# Sequence changes in a nanobody designed against GrpE

The target was protein GrpE from Elusimicrobiota: MKKTMSKKHQHKNGGEEAAQALDEQDLPEVREPEIEVKPADEPTPEKKPDYYDQLVRLSADFDNYRKRTEREKASFLAYGKKEFAQKLLPAYEVLLRQRAELAKEEDKGECSASLKAVKAGLNMVFTELEKAFKAEGIEHMDVLDKPYDPATQEVVAMIPSSEDQDGLVLQEVQMGFTMDGKVLRPARVIVGQHAEG

The starting nanobody, numbered sequentially along its chain, was: QVQLVESGGGLVQAEGSLRLSCLVSGDTSGINYMGWYRQAPGKQREFVARIDWFGGIKYADSVRGRFTISKDNSKKTLYLQMGSLQPEDTAVYYCRLASPNLYWGQGTQVTVSS

Predicted complex (target, then binder):
């Protein structure tokens, strides 16, 4: 937000502060209760701040703040997209299942015009939703027939398997998804387990 | 109880084609994943192609572009159309179904001669 701007504008411009005053460090000089500083042969630094150095420092601080703020905004947007996408995944899975069921009904032969219209409409919805997922970097994980990976997956059961299937993901009970390469939702899987029998 | 019966294997010359079929019988409610695997002599069984319950299709890199997996729900049959066959495709090809138990067919031999 903006608080820093108002604090920074405290930086003095009054330019001239006259006067540099006291710095003192001192020095013997000359006075006891009231003392004044010197001169003379060399350019004396003004007591005023060096405004060029302050400007350079303020400019760098502003640039760093701007860069940090832009990164923070991007992070918040990504978090919001992640949260919303997670809530859409169950509906996406329902749509996928309905599409699979409609394919079975068409294969059984007689398919009414109204059923064909519903199937066409559903396919259009699915097409647009997949375009949106792809545009946001959302991808289904490819976990089947690969070794179980606890970083991206949750095991819900182990079932007997042949030795060549031991430790492999045999079934994806719930689809896993990534968003821009990071886990959006872990896959829930069934893993093969071979036991000498 | 589910049974899988493969057919369509045989001997074919290099660059030839074969179509494998896998007839699925029994209770297939809840079927999630159907696919083809193969095992060459002296090697581990390897993934070839798969159709997921949502209709997604995956191929092993070694067969992508040459093989096509499909299914016909009314015939309860999974197909593997194999084109541009090479001697290294010689193997026993297995149909697999996971739902949630694992079912395998007995396999069909494909031999590609040079």
């Amino acid at each position: 937000m903006k608080k820093t701007m108002s604090k920074k504008h405290q930086h003095k411009n009054g330019g001239e502060e006259a006067a540099q005053a006291l710095d003192e460090q001192d020095l013997p000089e000359v006075r006891e209760p009231e003392i004044e500083v010197k001169p003379a042969d060399e350019p004396t630094p003004e007591k005023k701040p060096d405004y060029y150095d302050q400007l350079v420092r303020l400019s760098a601080d502003f640039d760093n703040y701007r860069k940090r703020t832009e990164r923070e905004k991007a992070s918040f947007l990504a978090y919001g997209k992640k949260e919303f996408a997670q809530k859409l995944l169950p509906a996406y899975e329902v749509l996928l299942r309905q599409r699979a069921e409609l394919a079975k009904e068409e294969d059984k032969g007689e398919c009414s015009a109204s059923l064909k219209a519903v199937k066409a409409g559903l396919n259009m919805v699915f097409t647009e939703l997949e375009k949106a997922f792809k545009a946001e970097g959302i991808e289904h994980m490819d976990v089947l027939d690969k070794p179980y990976d606890p970083a991206t997956q949750e095991v819900v059961a182990m079932i007997p398997s042949s030795e060549d299937q031991d430790g492999l993901v045999l079934q994806e009970v719930q689809m896993g998804f990534t968003m821009d390469g990071k886990v959006l939702r872990p896959a829930r899987v069934i893993v093969g387990q071979h036991a000498e029998g | 109880q589910v049974q899988l019966v493969e057919s369509g294997g045989g001997l074919v010359q290099a660059e030839g084609s074969l179509r494998l079929s896998c007839l699925v019988s029994g209770d297939t409610s809840g079927i999630n994943y159907m696919g083809w695997y193969r095992q060459a002599p002296g090697k581990q069984r390897e993934f070839v192609a798969r159709i997921d319950w949502f209709g997604g299709i995956k191929y092993a890199d070694s067969v992508r572009g040459r093989f096509t997996i499909s299914k016909d729900n009314s015939k309860k049959t999974l197909y593997l159309q194999m084109g541009s066959l090479q001697p290294e495709d010689t193997a026993v090809y297995y149909c697999r179904l996971a739902s949630p138990n694992l079912y395998w067919g007995q396999g069909t031999q494909v031999t590609v001669s040079s």

All structures and all shifts in binding described here came from computation, not experiment.

## Design 1: F54Y, S99N, P100G

With F54Y in CDR2 and S99N and P100G in CDR3, predicted binding was greatly improved. Tyr54 retained phenylalanine's packing against target Leu96, His140 and Met175 but lost a backbone hydrogen bond to target Arg99. Ser99 and Pro100 had only grazed the target, whereas Asn99 and Gly100 both hydrogen-bonded to target Gln171 through their backbones. Removing proline frees a backbone NH and relaxes the loop, which may have helped, although no change was tested alone. This design became the baseline.

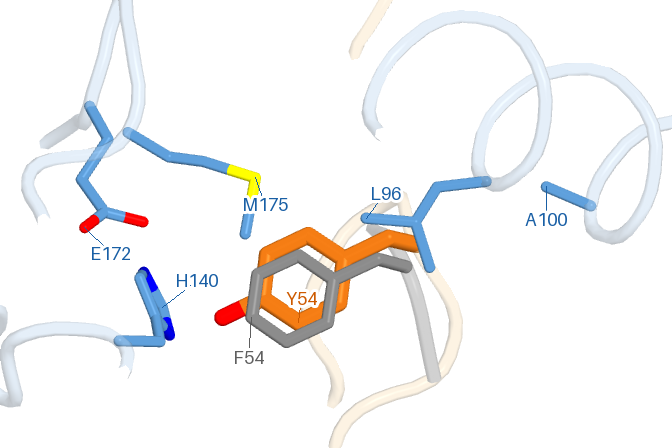
F54Y near target Leu96, His140 and Met175, with the old side chain in gray, the new one in orange and target residues in blue. These views use one predicted model apiece and draw its polar contacts as dashes; the text goes by what most predictions agree on, which may be fewer bonds.

## Design 2: R96S, G100Y

The CDR3 changes R96S and G100Y gave a far poorer predicted binder, with no reliable pose. In the baseline, Arg96 formed a salt bridge with target Asp145 and a hydrogen bond with target Gln165. Serine is short and uncharged, and tyrosine might have crowded the backbone contact between Gly100 and target Gln171.

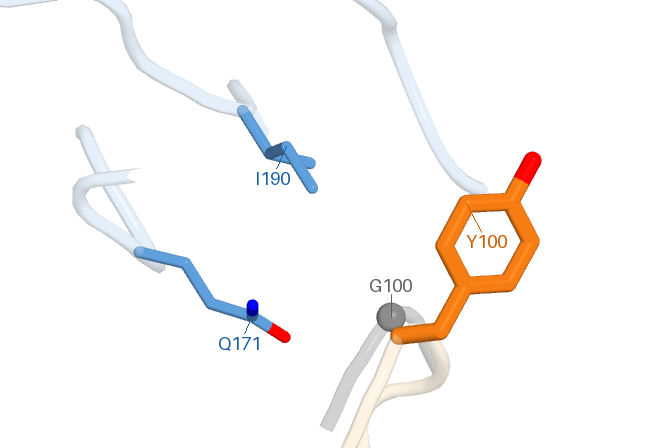
G100Y overlaid on the baseline pose, near target Gln171 and Ile190.

## Design 3: Y33M, R50S, Y54P

Combining Y33M in CDR1 with R50S and Y54P in CDR2 sharply reduced predicted binding and left the pose uncertain. Tyr33 had packed against target Leu144 and Gln171 and hydrogen-bonded to the backbone of target Glu172, while Arg50 had paired with target Asp145. Two aromatic rings and a positive charge disappeared together, so the loss could not be apportioned.

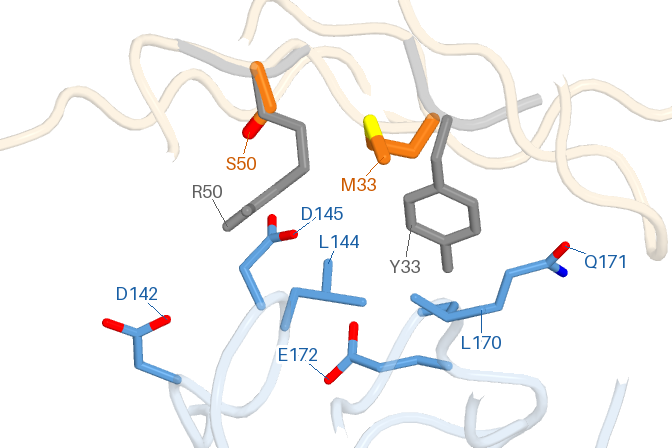
Y33M and R50S overlaid on the baseline pose, near target Leu144, Asp145, Gln171 and Glu172.

## Design 4: Y54M, R96G, L102I

The design carrying Y54M, R96G and L102I was predicted to bind much worse and could not be placed reliably. Glycine offered nothing to replace the Arg96 salt bridge. Methionine removed the ring at position 54, and isoleucine's earlier branching may have fitted poorly where CDR3 Leu102 had rested against target Ser161, Gln165 and Leu170.

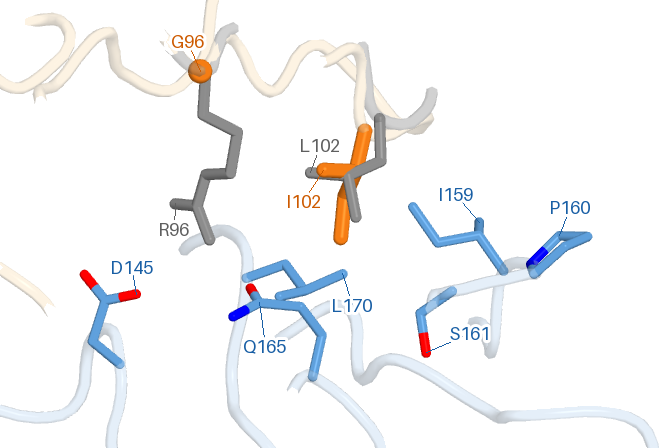
L102I and R96G overlaid on the baseline pose, near target Asp145, Ser161, Gln165 and Leu170.

## Design 5: R50H, Y54F, R96K

After R50H, Y54F and R96K, predicted binding fell steeply, and no dependable pose emerged. Phe54 had been accommodated in the starting design, making the two arginines that paired with target Asp145 the likelier cause. Histidine is shorter and mostly neutral, and lysine keeps the charge but lacks arginine's flat array of hydrogen-bond donors.

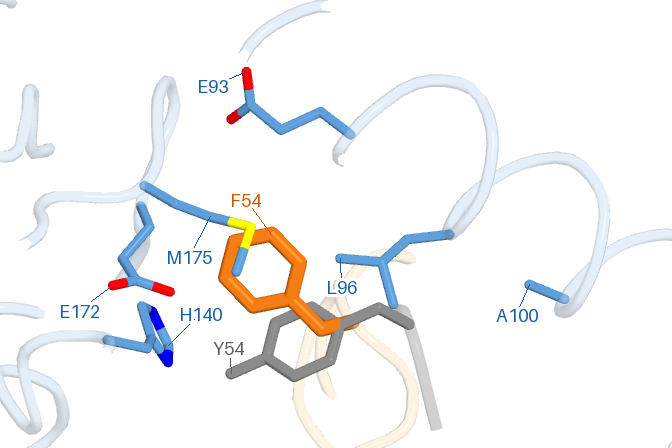
Y54F overlaid on the baseline pose, near target Leu96, His140 and Met175.

## Design 6: M34I, K58S, N99P

M34I, K58S and N99P together made a much poorer predicted binder. CDR1 position 34 had no consistent target contact before or after. In CDR2, Ser58 only brushed target Asp142, with which lysine had formed a salt bridge. Pro99 packed against target Gln171, but the backbone hydrogen bonds from positions 99 and 100 vanished, as did the Arg96 bond to target Gln165. Proline may have distorted the loop, and new contacts from binder Gln44 and Tyr54 evidently did not compensate.

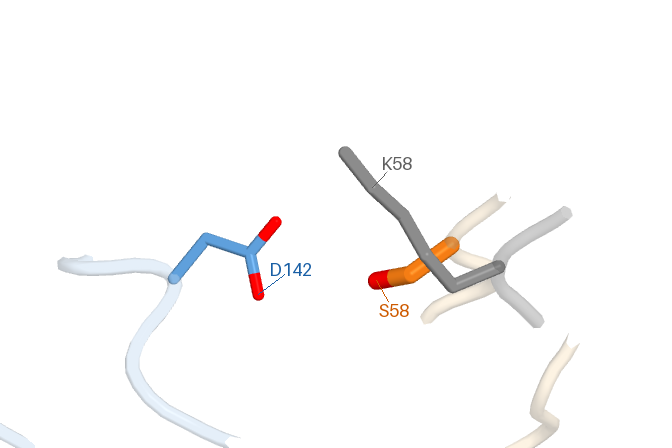
K58S beside target Asp142.

## Design 7: D52E, Y54W, A98G

With D52E and Y54W in CDR2 and A98G in CDR3, the nanobody was predicted to bind better. Trp54 presented a larger ring to target Leu96, His140 and Met175 and regained the backbone bond to target Arg99. Glu52 packed against target Leu144, which aspartate had scarcely reached, but brought its negative charge near target Asp142 and Glu172. Gly98 lost most of alanine's contact with target Gln171.

In CDR1, Asn32 gained packing with target Gln171 and a hydrogen bond to the target backbone at Glu172, while the Tyr33 bond moved from there to Leu170. Added packing plausibly outweighed the repulsion, and this design became the baseline.

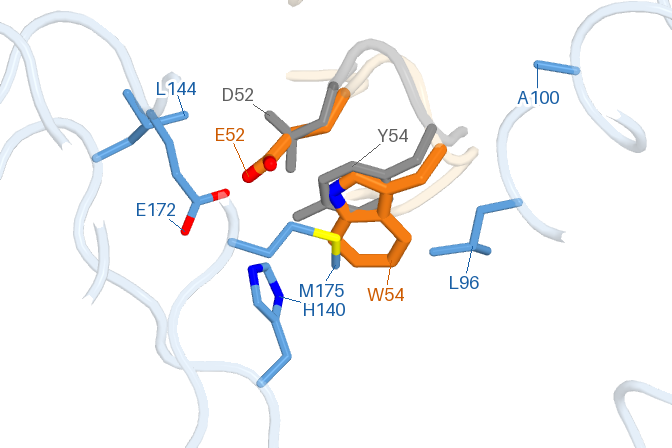
Y54W and D52E near target Leu96, His140, Leu144, Glu172 and Met175.

## Design 8: Y33L, W53Y

Predicted binding was greatly reduced by Y33L and W53Y. Leu33 made only glancing contact with target Leu144, Leu170 and Gln171, losing tyrosine's packing and hydrogen bond, and neighboring Asn32 lost its contacts too. In CDR2, Tyr53 gained hydrogen bonds to target Glu93 and the backbone of target Met175 but gave up tryptophan's packing against target Leu96. The new polar contacts apparently could not replace what the two original rings had provided.

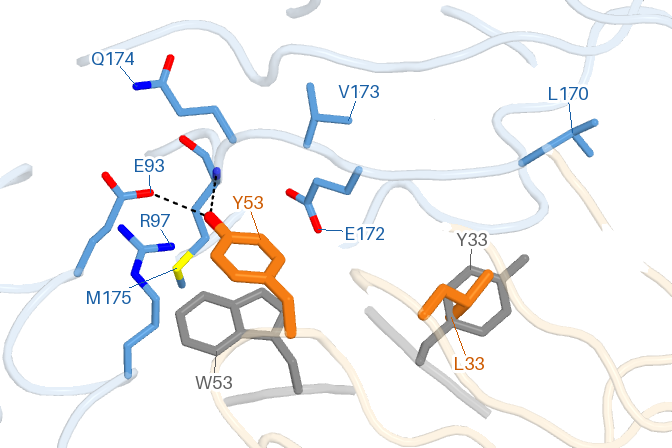
W53Y and Y33L near target Glu93, Arg97, Leu170 and Met175.

## Design 9: E52M, G98A

E52M and G98A yielded a better predicted binder. Met52 kept the packing against target Leu144 without placing a negative charge beside target Asp142 and Glu172. Restoring Ala98 recovered packing against target Gln171, although Tyr33 lost its own contact there. Binder Lys58 packed against target Asp142 while approaching the like-charged target Lys146. Relief of repulsion and the returned methyl group could both have contributed. This design was carried forward as the baseline.

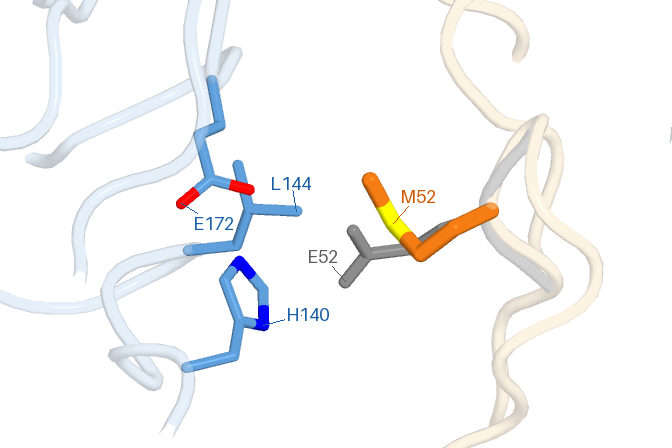
E52M near target His140, Leu144 and Glu172.

## Design 10: N32L, W53V, R96L

Introducing N32L, W53V and R96L made predicted binding far worse, with no credible pose. Leucine side chains could reproduce neither a hydrogen bond from Asn32 to the backbone of target Glu172 nor the Arg96 salt bridge. Valine was probably too small to span target Leu96 and Arg97 as Trp53 had.

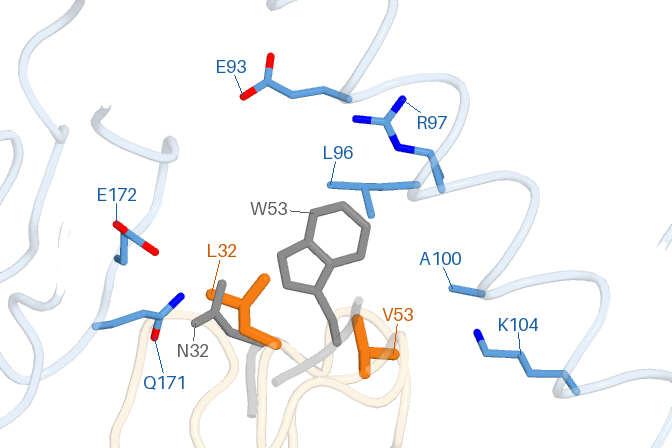
N32L and W53V overlaid on the baseline pose, near target Leu96, Arg97, Gln171 and Glu172.

## Design 11: R96N, G100D

The pair R96N and G100D was predicted to bind much worse, and its position on the target was unresolved. Asparagine is polar but cannot form a salt bridge with target Asp145. Aspartate added bulk and negative charge where Gly100 had bonded to target Gln171, close to an already acidic surface.

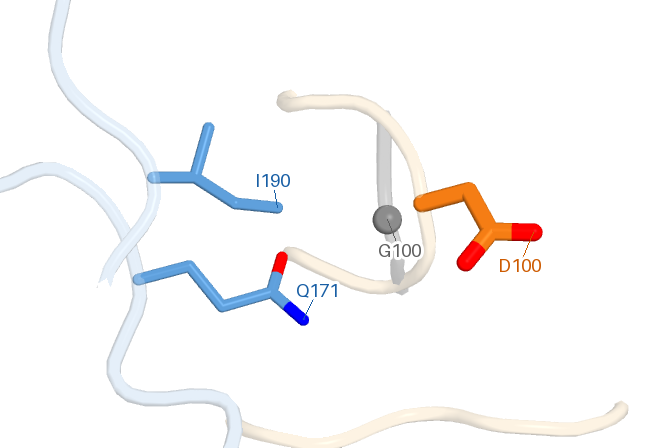
G100D overlaid on the baseline pose, near target Gln171 and Ile190.

## Design 12: N32T, N99H

With N32T and N99H, predicted binding was reduced. Thr32 barely reached target Gln171 and Glu172, losing asparagine's packing and hydrogen bond. Position 99 only skimmed target Gln171 with either side chain, suggesting that position 32 mattered more. Binder Tyr33 and Asn101 gained contacts with target Gln171, which may have limited the loss.

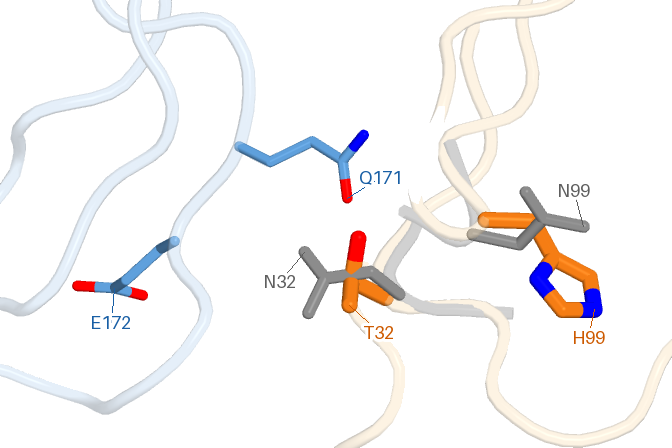
N32T and N99H near target Gln171 and Glu172.

## Design 13: N32R, R50V, G100F

N32R, R50V and G100F produced a far poorer predicted binder, which adopted a different pose. Arg32 now paired with target Asp166 and packed against target Met158 and Gln193, Val50 met target Pro150, and Phe100 lay against target Pro160 and Gln193. Losing the Arg50 salt bridges to target Asp142 and Asp145, while enlarging two residues beside target Gln171, probably disfavored the original arrangement.

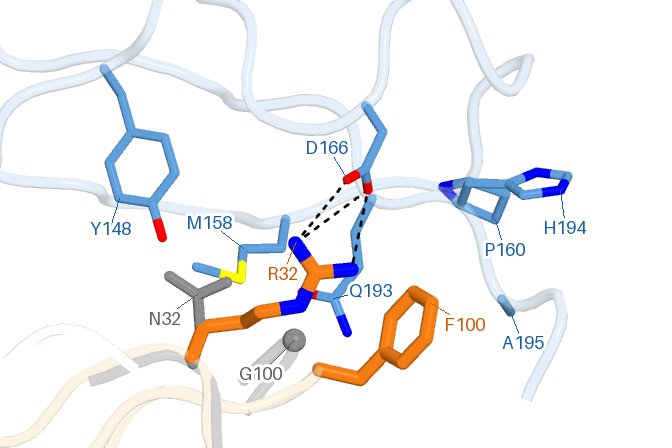
N32R and G100F near target Met158, Pro160, Asp166 and Gln193, with the baseline binder overlaid on the new pose.

## Design 14: Y33R, R96E, L102V

Predicted binding dropped markedly with Y33R, R96E and L102V, and no trustworthy pose was found. Glu96 reversed the charge facing target Asp145, presumably turning attraction into repulsion. Arginine replaced the Tyr33 ring beside hydrophobic target Leu144, and valine shortened the side chain that had packed against target Leu170.

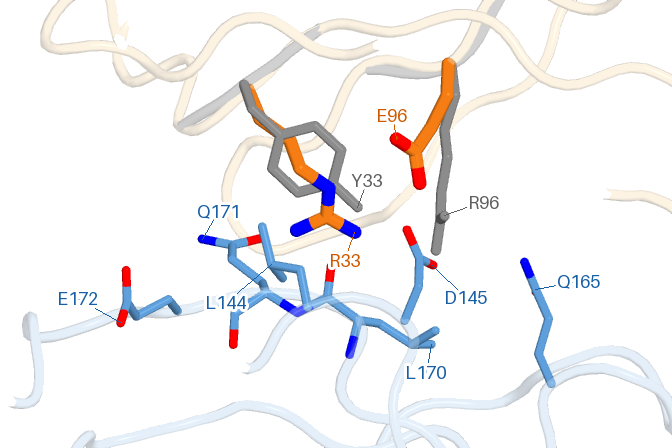
Y33R and R96E overlaid on the baseline pose, near target Leu144, Asp145 and Leu170.

## Design 15: N32Q, Y33W, R96M

The nanobody with N32Q, Y33W and R96M was predicted to bind far worse and lacked a well-defined pose. Glutamine's extra length and tryptophan's larger, hydroxyl-free ring may have upset the CDR1 hydrogen bonds to the target backbone at Glu172 and Leu170. Methionine approximated arginine's reach but had no charge to offer target Asp145.

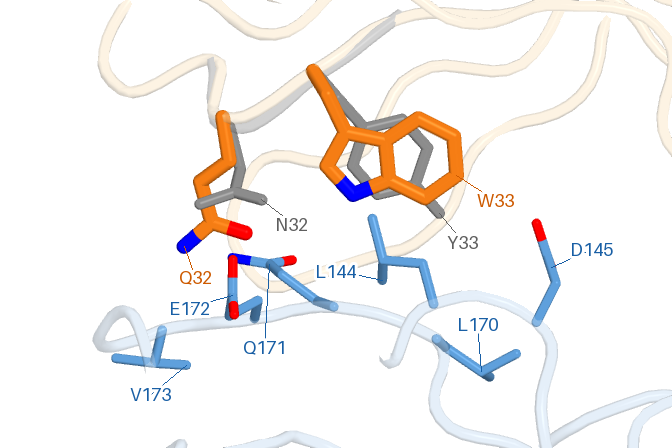
Y33W and N32Q overlaid on the baseline pose, near target Leu144, Leu170, Gln171 and Glu172.

## Final design and target preferences

Design 9 was the best overall. It differed from the start by D52M, F54W, S99N and P100G, had a confidently modelled interface, and was predicted to bind far better.

Its sequence was: QVQLVESGGGLVQAEGSLRLSCLVSGDTSGINYMGWYRQAPGKQREFVARIMWWGGIKYADSVRGRFTISKDNSKKTLYLQMGSLQPEDTAVYYCRLANGNLYWGQGTQVTVSS

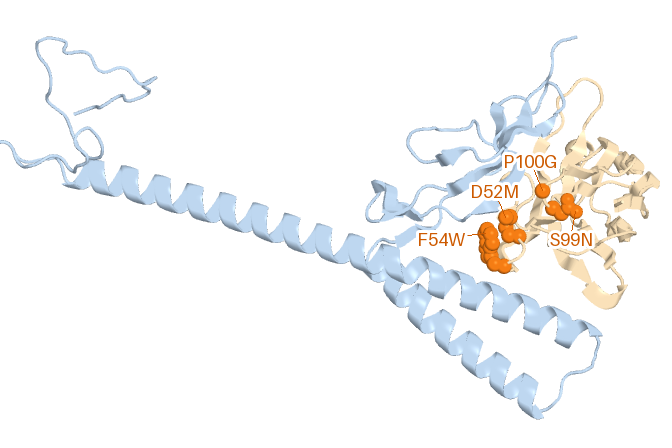
The final complex, with the target in pale blue, the binder in pale orange and side chains differing from the start as orange spheres.

The predictions favored positive charge facing the target's acidic loop: binder Arg50 and Arg96 at Asp145, and binder Arg50 and Lys58 at Asp142. Every design that replaced Arg96, even with lysine, lost a reliable pose, although each carried other changes. The unchanged framework added contacts from Tyr37, Arg45 and Asn73 to target Asp145, Asp164 and Asp107, respectively.

Large aromatic rings were favored at binder positions 53 and 54, against target Leu96, Arg97, His140 and Met175, as was an uncharged hydrophobic side chain at position 52, against target Leu144. The target strand from Leu170 to Glu172 was best served by hydrogen bonds from binder Asn32, Tyr33 and the Gly100 backbone, with packing from Ala98 and Leu102.

Because changes came in groups, these preferences remained inferences. The predictions argued against removing the binder's interface arginines, replacing Asn32 or Tyr33, shrinking Trp53, placing proline at position 99, adding bulk at position 100, or putting acidic side chains beside the target's own.